A phenylalanine in a surface loop, with a lysine and an arginine close by, was the landmark of this site on the GRAM domain of sterol 3-beta-glucosyltransferase from Aspergillus oryzae. The binder was an antibody Fv. All structures and outcomes here came from computed predictions of the interface, and none was tested by experiment.

Target sequence: RFRAHFALPSTERLQATYYAYLHRVLPLYGKIYISQKKLCFRSLIPGTRTKLILPLKDIENVEKEKGFRFGYQGLVIIIRGHEELFFEFNTADARDDCAVTVHQ

Starting design: VH: EVQLVQSGAEVKKPGSSVKVSCKASGGTFRLSAISWVRQAPGQGLEWMGVIAPSYGEKDYAQKFQGRVTITADESTSTAYMELSSLRSEDTAVYYCARSDRPYKPELLAYWGQGTLVTVSS VL: NFMLTQPHSVSESPGKTVTISCTRSSGSIRINYVQWYQQRPGSAPTTVIYRDNKRLSGVPDRFSGSIDSSSNSASLTISGLKTEDEADYYCQSQKRPPIGVVFGGGTKLTVL

Backbone model:
């Protein structure tokens, strides 16, 4: 269950999930979970255990960008403190829906 | 302001190795990506590889796979490129270049001054 | 894999406008961002344009970048040419992951 993956309280309700690549130097395939207060990500690649928990209040902005492959679309999550996360989606619809959900 | 200062020129014999340093100041070193690019005399720019220090992730151009090692030391904000089994065609100016976006290491915003490596018998 | 092809040299008079082309050999030029670098003789490269058409901070607005899908190319345009613009110019793009960087062969700009 979502809360168990991220050790979140029972009051934290899941609103949407997305499959995406988290890009650093190399892409990391995984799943985004957006709750009322958090954006969370966990890797789905066997042997990797990457998890992120990001309070939505710490997100300064989101920006749309090109992905790395034809048809793929990117979303930049801009965090207070000058950090950025780059997620790549296989469709523009998923990327755009995620951007709207993060904004809310 | 972001500044990249590289180690001095080196003269090396064929078959040896060279390790060039690139000290970063300004900005946040661990939130960046450092690429290495070389330029042989009279030639164009050739990308060698990249490291993102905060993620510990690296990638190398296929041409240099097995001969190049790129590392970083966060405590000194310094990246290193080591090229082994040197040949005369490795004579070049070696640049480090920094992207402020580790997920887009191809965006080489800031460049070091270059380090001339001469390989001769 | 793809290559980026630039003219070997271009020249133009001060005050005029020059355009340097950068043609991608395979796959659409629009798939990956294009960057442009200036390298004056004896100096390290400096970044002029990133993400197709954005100027790096401090770059004069007479430098602009553009993309033309029909010719599968990027262009660097320099208007109001000054003698200080005399340099080598490199375009650059990336391969798809794992991350690889591709440079054009470079264009020598002479301001006569």
């Amino acid at each position: 269950r979502f809360r168990a993956h991220f050790a979140l309280p029972s009051t934290e309700r899941l609103q949407a999930t997305y499959y995406a690549y988290l890009h650093r130097v190399l892409p990391l395939y995984g799943k985004i979970y957006i709750s009322q207060k958090k954006l969370c990500f966990r890797s789905l690649i066997p042997g990797t255990r990457t998890k992120l928990i990001l309070p939505l209040k710490d997100i300064e902005n989101v920006e749309k960008e090109k992905g790395f492959r034809f048809g793929y679309q990117g979303l930049v999550i801009i965090i207070r403190g000058h950090e950025e996360l780059f997620f790549e989606f296989n469709t523009a619809d998923a990327r755009d829906d995620c951007a709207v959900t993060v904004h809310q | 302001e972001v500044q990249l200062v590289q180690s001095g020129a080196e003269v090396k014999k064929p078959g040896s190795s060279v390790k060039v340093s690139c000290k970063a100041s300004g900005g946040t070193f661990r939130l960046s990506a450092i690429s290495w690019v070389r330029q042989a005399p009279g030639q164009g720019l050739e990308w060698m590889g990249v490291i993102a220090p905060s993620y510990g992730e690296k990638d190398y151009a296929q041409k240099f796979q097995g001969r190049v090692t790129i590392t970083a030391d966060e405590s000194t904000s310094t990246a290193y490129m080591e090229l082994s089994s040197l040949r005369s065609e490795d004579t070049a100016v070696y640049y480090c270049a920094r992207s402020d976006r580790p997920y887009k290491p191809e965006l080489l915003a800031y460049w070091g001054q270059g380090t001339l490596v001469t390989v001769s018998s | 894999n793809f290559m980026l092809t630039q003219p070997h040299s271009v020249s133009e008079s001060p005050g005029k406008t020059v355009t340097i082309s950068c043609t991608r050999s395979s796959g659409s030029i629009r798939i990956n961002y294009v960057q442009w670098y200036q390298q004056r003789p004896g100096s390290a490269p400096t970044t002029v344009i990133y993400r197709d058409n954005k100027r790096l901070s401090g770059v004069p607005d007479r430098f602009s970048g553009s993309i033309d899908s029909s010719s599968n190319s990027a262009s660097l345009t320099i208007s109001g040419l000054k003698t200080e613009d005399e340099a080598d110019y490199y375009c650059q793009s990336q391969k798809r992951p794992p991350i690889g960087v591709v440079f054009g062969g470079g264009t020598k700009l002479t301001v006569l």

Binder residues are marked HC for the heavy chain or LC for the light chain and numbered sequentially along each; unmarked residues belong to the target. At the start, that phenylalanine, Phe68, lay against HC Lys104, LC Gln94 and LC Pro97. Nearby, LC Arg51 and LC Asp52 formed salt bridges with Glu65 and Lys66, respectively. CDR-H2 held the loop from Arg24 to Leu26, while CDR-H3 reached the strand residues His23, Glu84 and Phe86. Each design was built on, and compared with, the best one so far, called the reference.

Aspartate in place of LC Pro97: no change in predicted binding. The proline, in CDR-L3, had rested against His23, Pro27 and Phe68. The aspartate variant could not be positioned reliably, so the contacts did not explain why a charge was tolerated there. The starting design remained the reference.

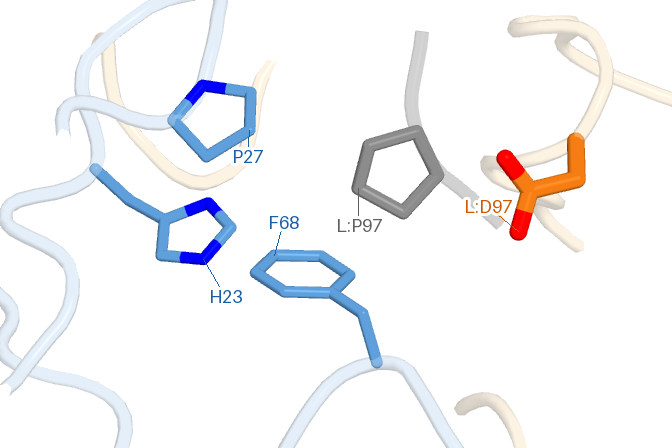
Aspartate (orange) in place of LC Pro97 (gray), laid onto the earlier design's pose, with target residues His23, Pro27 and Phe68 in blue. Only one of the repeated predictions is pictured each time, with dashes for its possible hydrogen bonds; some don't hold up in repeat predictions, and the text doesn't count them.

Phenylalanine in place of HC Tyr55, set against the reference, was predicted to bind worse. This CDR-H2 tyrosine had packed against Arg24, and the substitution removed only its hydroxyl. That suggested a polar ring tip suited the charged surroundings, though the variant gave no trustworthy pose to confirm it. The tyrosine stayed.

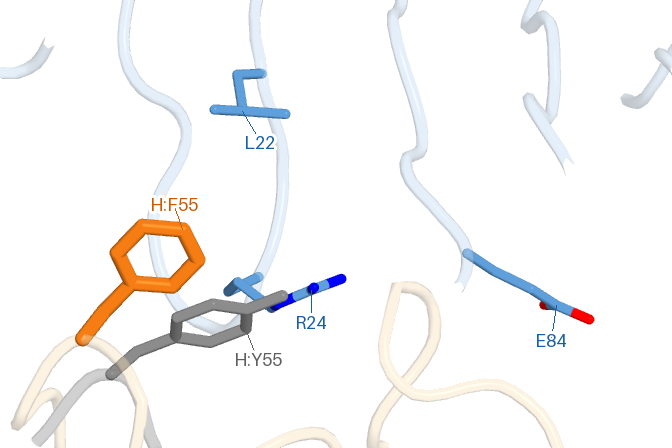
Phenylalanine in place of HC Tyr55, with target residues Leu22, Arg24 and Glu84.

Versus the reference, the design with methionine in place of LC Arg96 was expected to be the stronger binder. Both side chains packed against Arg69 from CDR-L3, but methionine did so without bringing like charges together, a likely source of the gain. Elsewhere, HC Lys104 gained a hydrogen bond to the backbone of Lys66, and LC Asn32 to that of Phe68. This design became the reference.

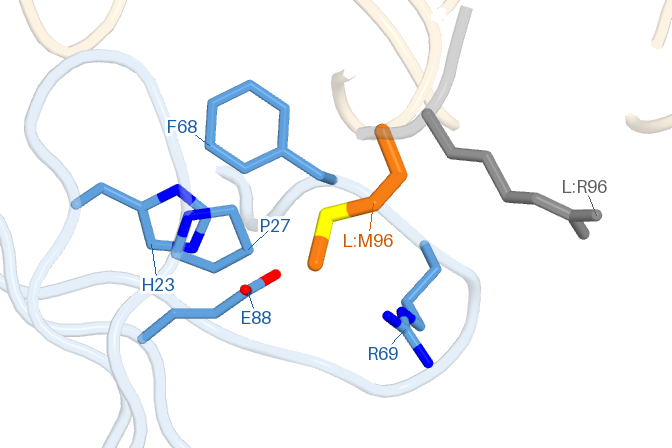
Methionine in place of LC Arg96, with target residues including Phe68 and Arg69.

Methionine in place of HC Pro102, with leucine in place of LC Ile31: a far worse binder by prediction. The CDR-H3 proline had only grazed Arg24 and Val25, whereas the CDR-L1 isoleucine had lain against Arg69 and Phe70. No dependable pose emerged. A looser CDR-H3 or a poorer fit of the differently branched leucine could have been responsible, and neither substitution was kept.

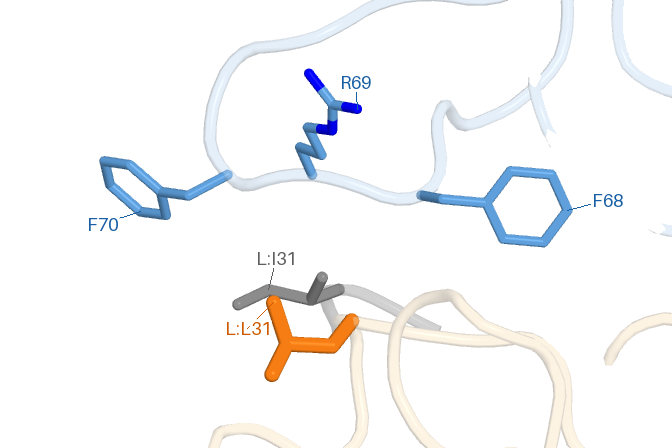
Leucine in place of LC Ile31, with target residues Phe68, Arg69 and Phe70.

Glycine in place of LC Ile31 and phenylalanine in place of LC Met96 were together computed to be worse than the reference. Glycine removed the side chain that had met Arg69 and Phe70, while phenylalanine put a rigid ring where flexible methionine had fitted against Arg69. The new contacts were uncertain, and the loss could not be assigned to either substitution alone. Both were dropped.

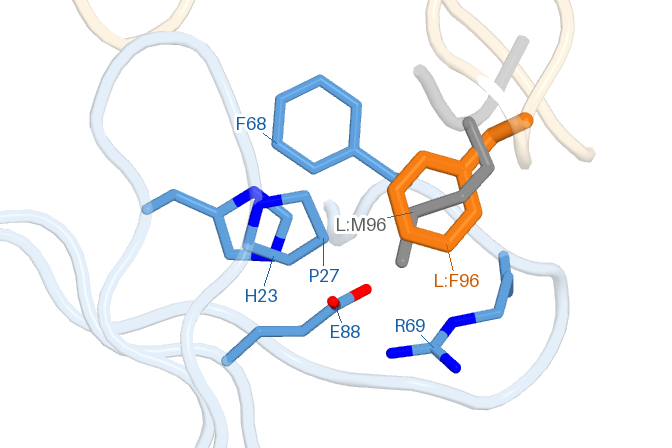
Phenylalanine in place of LC Met96, with target residues including Pro27, Phe68 and Arg69.

Compared with the reference, the design with leucine in place of LC Asn32 was predicted to be much the weaker binder. The CDR-L1 asparagine had hydrogen bonded to the backbone of Phe68. Leucine is similar in size but has no polar group to make that bond, which probably mattered, although its own placement was unresolved. Asparagine was retained.

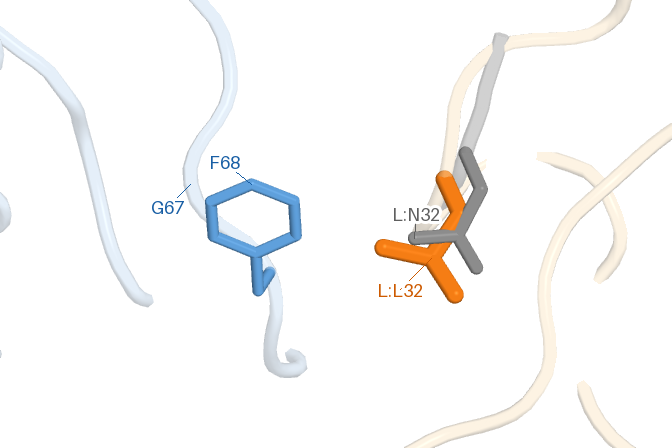
Leucine in place of LC Asn32, with target residues Gly67 and Phe68.

Methionine in place of LC Pro97: a large loss of predicted binding. In this reference the proline sat against Phe68, and the variant had no convincing pose. Since aspartate had been tolerated earlier, loss of the proline ring alone was an incomplete explanation. Methionine may have been too long, or the position may have become more sensitive beside LC Met96. Proline stayed.

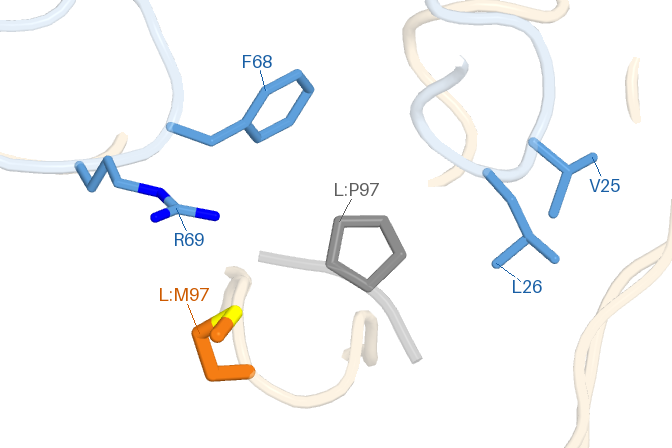
Methionine in place of LC Pro97, laid onto the earlier design's pose, with target residues Val25, Leu26, Phe68 and Arg69.

Alanine in place of HC Lys58, checked against the reference, came out far worse in the prediction and was discarded. The lysine had made only glancing contact with Val25 and Leu26, and the variant could not be placed with confidence. Direct contacts did not account for so large a loss; an effect on the shape of CDR-H2 was one possibility.

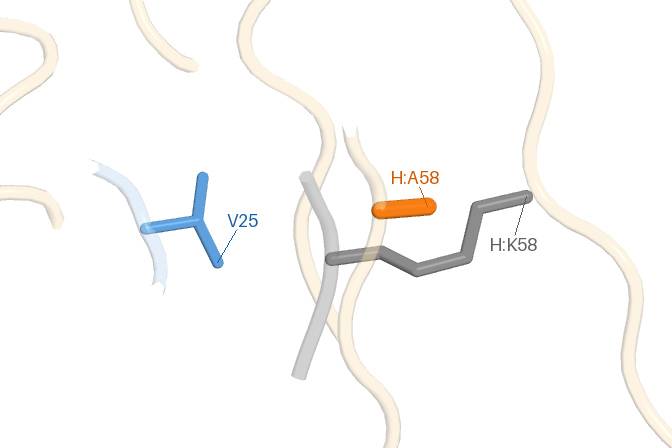
Alanine in place of HC Lys58, with target residue Val25.

Versus the reference, the design with leucine in place of HC Val50 and histidine in place of LC Tyr33 was expected to bind far more weakly. The CDR-H2 valine had scarcely reached Val25, but the CDR-L1 tyrosine had hydrogen bonded to Glu65 and packed against it and Lys66. The shorter histidine may have fallen short of those partners, or leucine may have crowded its neighbours. With no reliable pose and no separate test, the cause stayed open, and both were set aside.

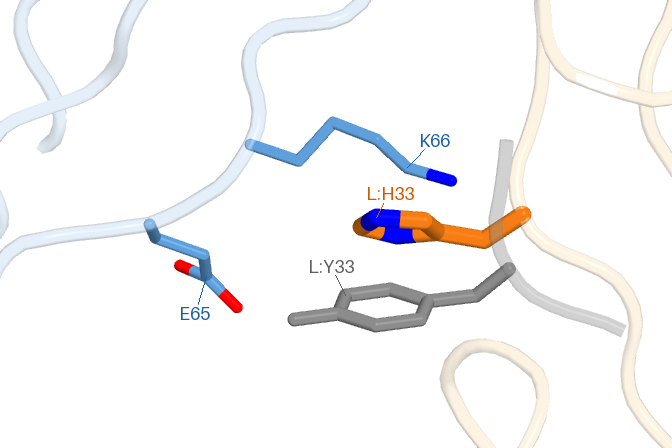
Histidine in place of LC Tyr33, with target residues Glu65 and Lys66.

Serine in place of LC Gln94: about the same modelled binding. The CDR-L3 glutamine had touched Phe68, whereas the smaller serine made no lasting contact with the target. HC Tyr103 also lost its packing against Glu84. Both contacts therefore seemed dispensable in this setting, but the reference was left as it was.

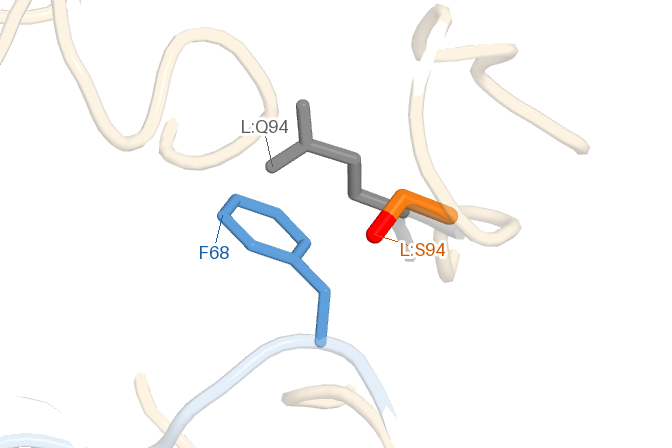
Serine in place of LC Gln94, with target residue Phe68.

Tryptophan in place of HC Glu57, together with phenylalanine in place of LC Asn32, was computed to be far worse than the reference. The CDR-H2 glutamate had packed against Arg24 and Val25, formed a salt bridge with Arg24, and hydrogen bonded to the backbone of Val25 and Leu26. The asparagine had bonded to the Phe68 backbone. Bulky aromatics were presumably poor substitutes in these polar roles, but the pose was uncertain and their shares of the loss unknown. Neither was carried forward.

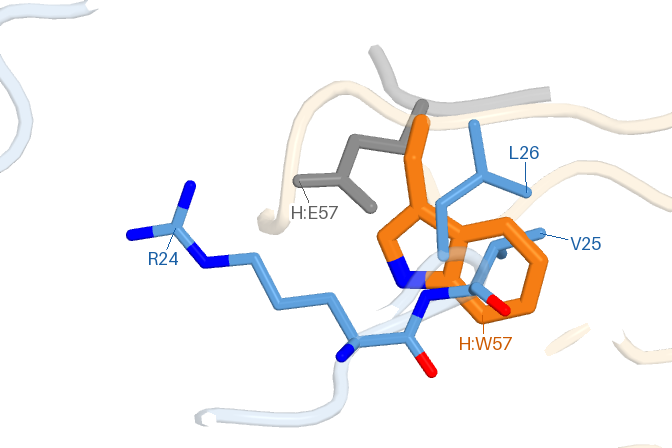
Tryptophan in place of HC Glu57, laid onto the earlier design's pose, with target residues Arg24, Val25 and Leu26.

Relative to the reference, the design with arginine in place of HC Lys104 was predicted to be the far stronger binder. The CDR-H3 lysine had packed against Glu65, Phe68 and Phe86 and hydrogen bonded to the Lys66 backbone. Arginine gave up Phe86, kept the rest, and added a salt bridge with Glu65 and a hydrogen bond to the Gly67 backbone. As the charge was unchanged, the gain probably came from the broad guanidinium group, which can engage a carboxylate and backbone carbonyls at once. This design became the reference.

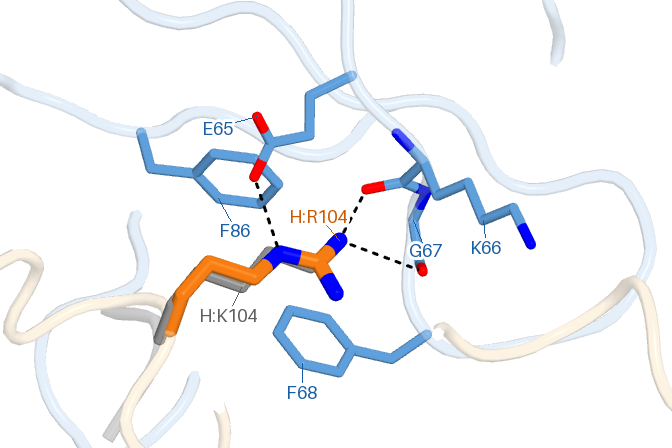
Arginine in place of HC Lys104, with target residues Glu65, Lys66, Gly67, Phe68 and Phe86.

Histidine in place of LC Asn32: a worse predicted binder. Histidine lay against Phe68 but lacked the asparagine's hydrogen bond to its backbone. Polarity alone was apparently insufficient, perhaps because the ring could not present a bonding group where the amide had. The substitution was not kept.

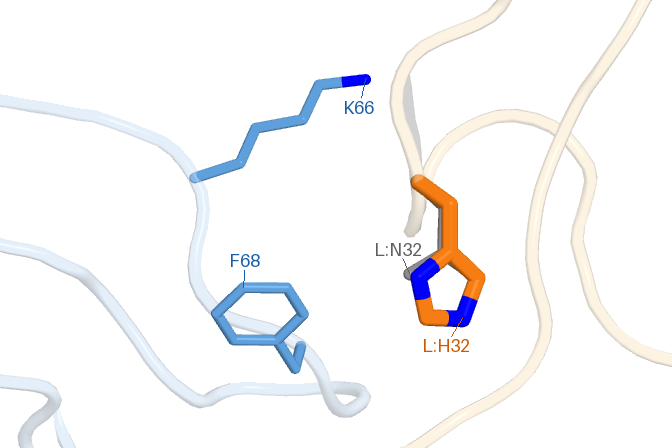
Histidine in place of LC Asn32, with target residues Lys66 and Phe68.

Threonine in place of HC Tyr103, set against the reference, was modelled as far worse. The CDR-H3 tyrosine had covered His23, Val76, Glu84 and Phe86 and hydrogen bonded to Glu84. Threonine still bonded to Glu84 and touched it and Phe86, but no longer reached His23 or Val76. Elsewhere, HC Tyr55 gained a hydrogen bond to the Glu84 backbone, and HC Arg101 gained salt bridges with Glu63 and Glu65. These additions seemingly could not replace the ring's broad coverage, and tyrosine stayed.

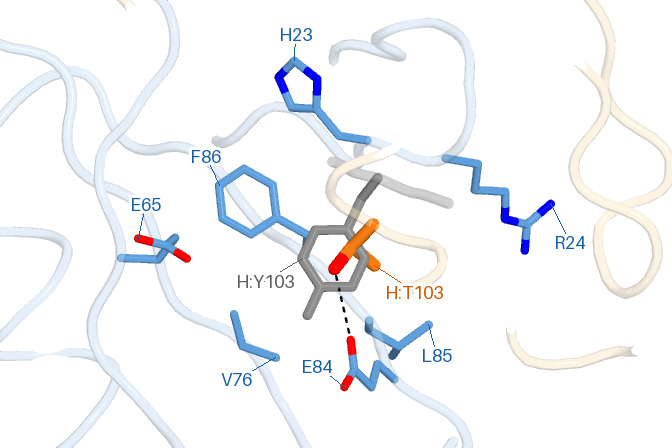
Threonine in place of HC Tyr103, with target residues including His23, Val76, Glu84 and Phe86.

Versus the reference, the design with threonine in place of LC Asn32 was expected to be the weaker binder. Threonine packed against Phe68 and used its own backbone to hydrogen bond with Lys66, but the bond to the Phe68 backbone was again missing. As with histidine, other contacts appeared unable to compensate, and asparagine remained.

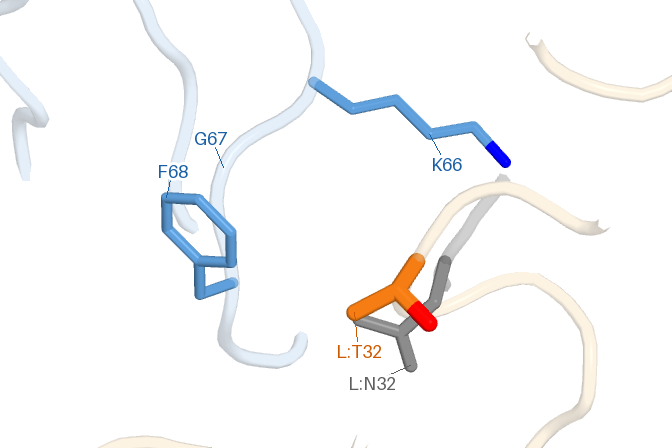
Threonine in place of LC Asn32, with target residues Lys66, Gly67 and Phe68.

Glycine in place of HC Ala52, with arginine in place of LC Lys95: a better binder by prediction. In CDR-H2, the alanine had packed against Val25, which glycine only brushed. In CDR-L3, neither lysine nor arginine made a persistent target contact. HC Glu57 gained packing against Leu26 as HC Asp59 lost it, hinting that CDR-H2 had settled differently. The contacts did not clearly explain the gain, and neither substitution could be credited alone. Both were carried forward.

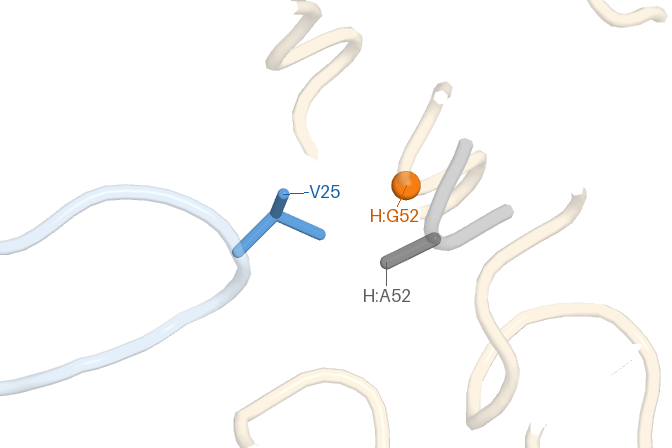
Glycine in place of HC Ala52, with target residue Val25.

That design was the best overall, differing from the start by HC Gly52, HC Arg104, LC Arg95 and LC Met96. It was predicted to bind far better than the starting design, and its interface was modelled with confidence.

Final design: VH: EVQLVQSGAEVKKPGSSVKVSCKASGGTFRLSAISWVRQAPGQGLEWMGVIGPSYGEKDYAQKFQGRVTITADESTSTAYMELSSLRSEDTAVYYCARSDRPYRPELLAYWGQGTLVTVSS VL: NFMLTQPHSVSESPGKTVTISCTRSSGSIRINYVQWYQQRPGSAPTTVIYRDNKRLSGVPDRFSGSIDSSSNSASLTISGLKTEDEADYYCQSQRMPPIGVVFGGGTKLTVL

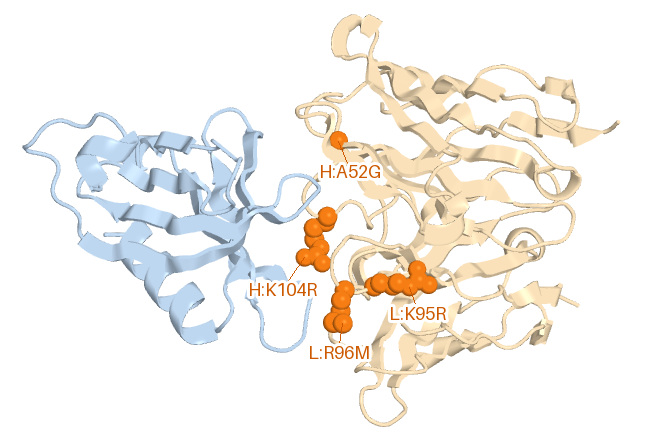
The whole final complex, with the target in pale blue, the binder in pale orange and the side chains that differ from the start as orange spheres.

Taken together, the predictions favored a binder that hydrogen bonded to the backbone of both target loops and covered the neighbouring strands with an aromatic ring. The clearest preferences were arginine at HC 104, against Glu65, Phe68 and the Lys66 backbone; asparagine at LC 32, bonded to the Phe68 backbone; and tyrosine at HC 103, across His23, Val76 and Phe86. They also favored a flexible, uncharged side chain at LC 96 beside Arg69, and tyrosine at HC 55 beside Arg24. HC Glu57 held the backbone of Val25 and Leu26, LC Tyr33 met Glu65, and LC Ile31 lay against Arg69 and Phe70; these looked worth keeping, though they were changed only in pairs. The salt bridges of HC Arg30, HC Arg101, LC Arg51 and LC Asp52 matched the site's charges but were never varied.

The predictions disfavored arginine at LC 96, a small side chain at HC 103, methionine at LC 97 and every replacement tried at LC 32. LC Gln94 could be shortened without apparent cost, but HC Lys58 could not, so sparse contact with the target was no guarantee that a position was free to change.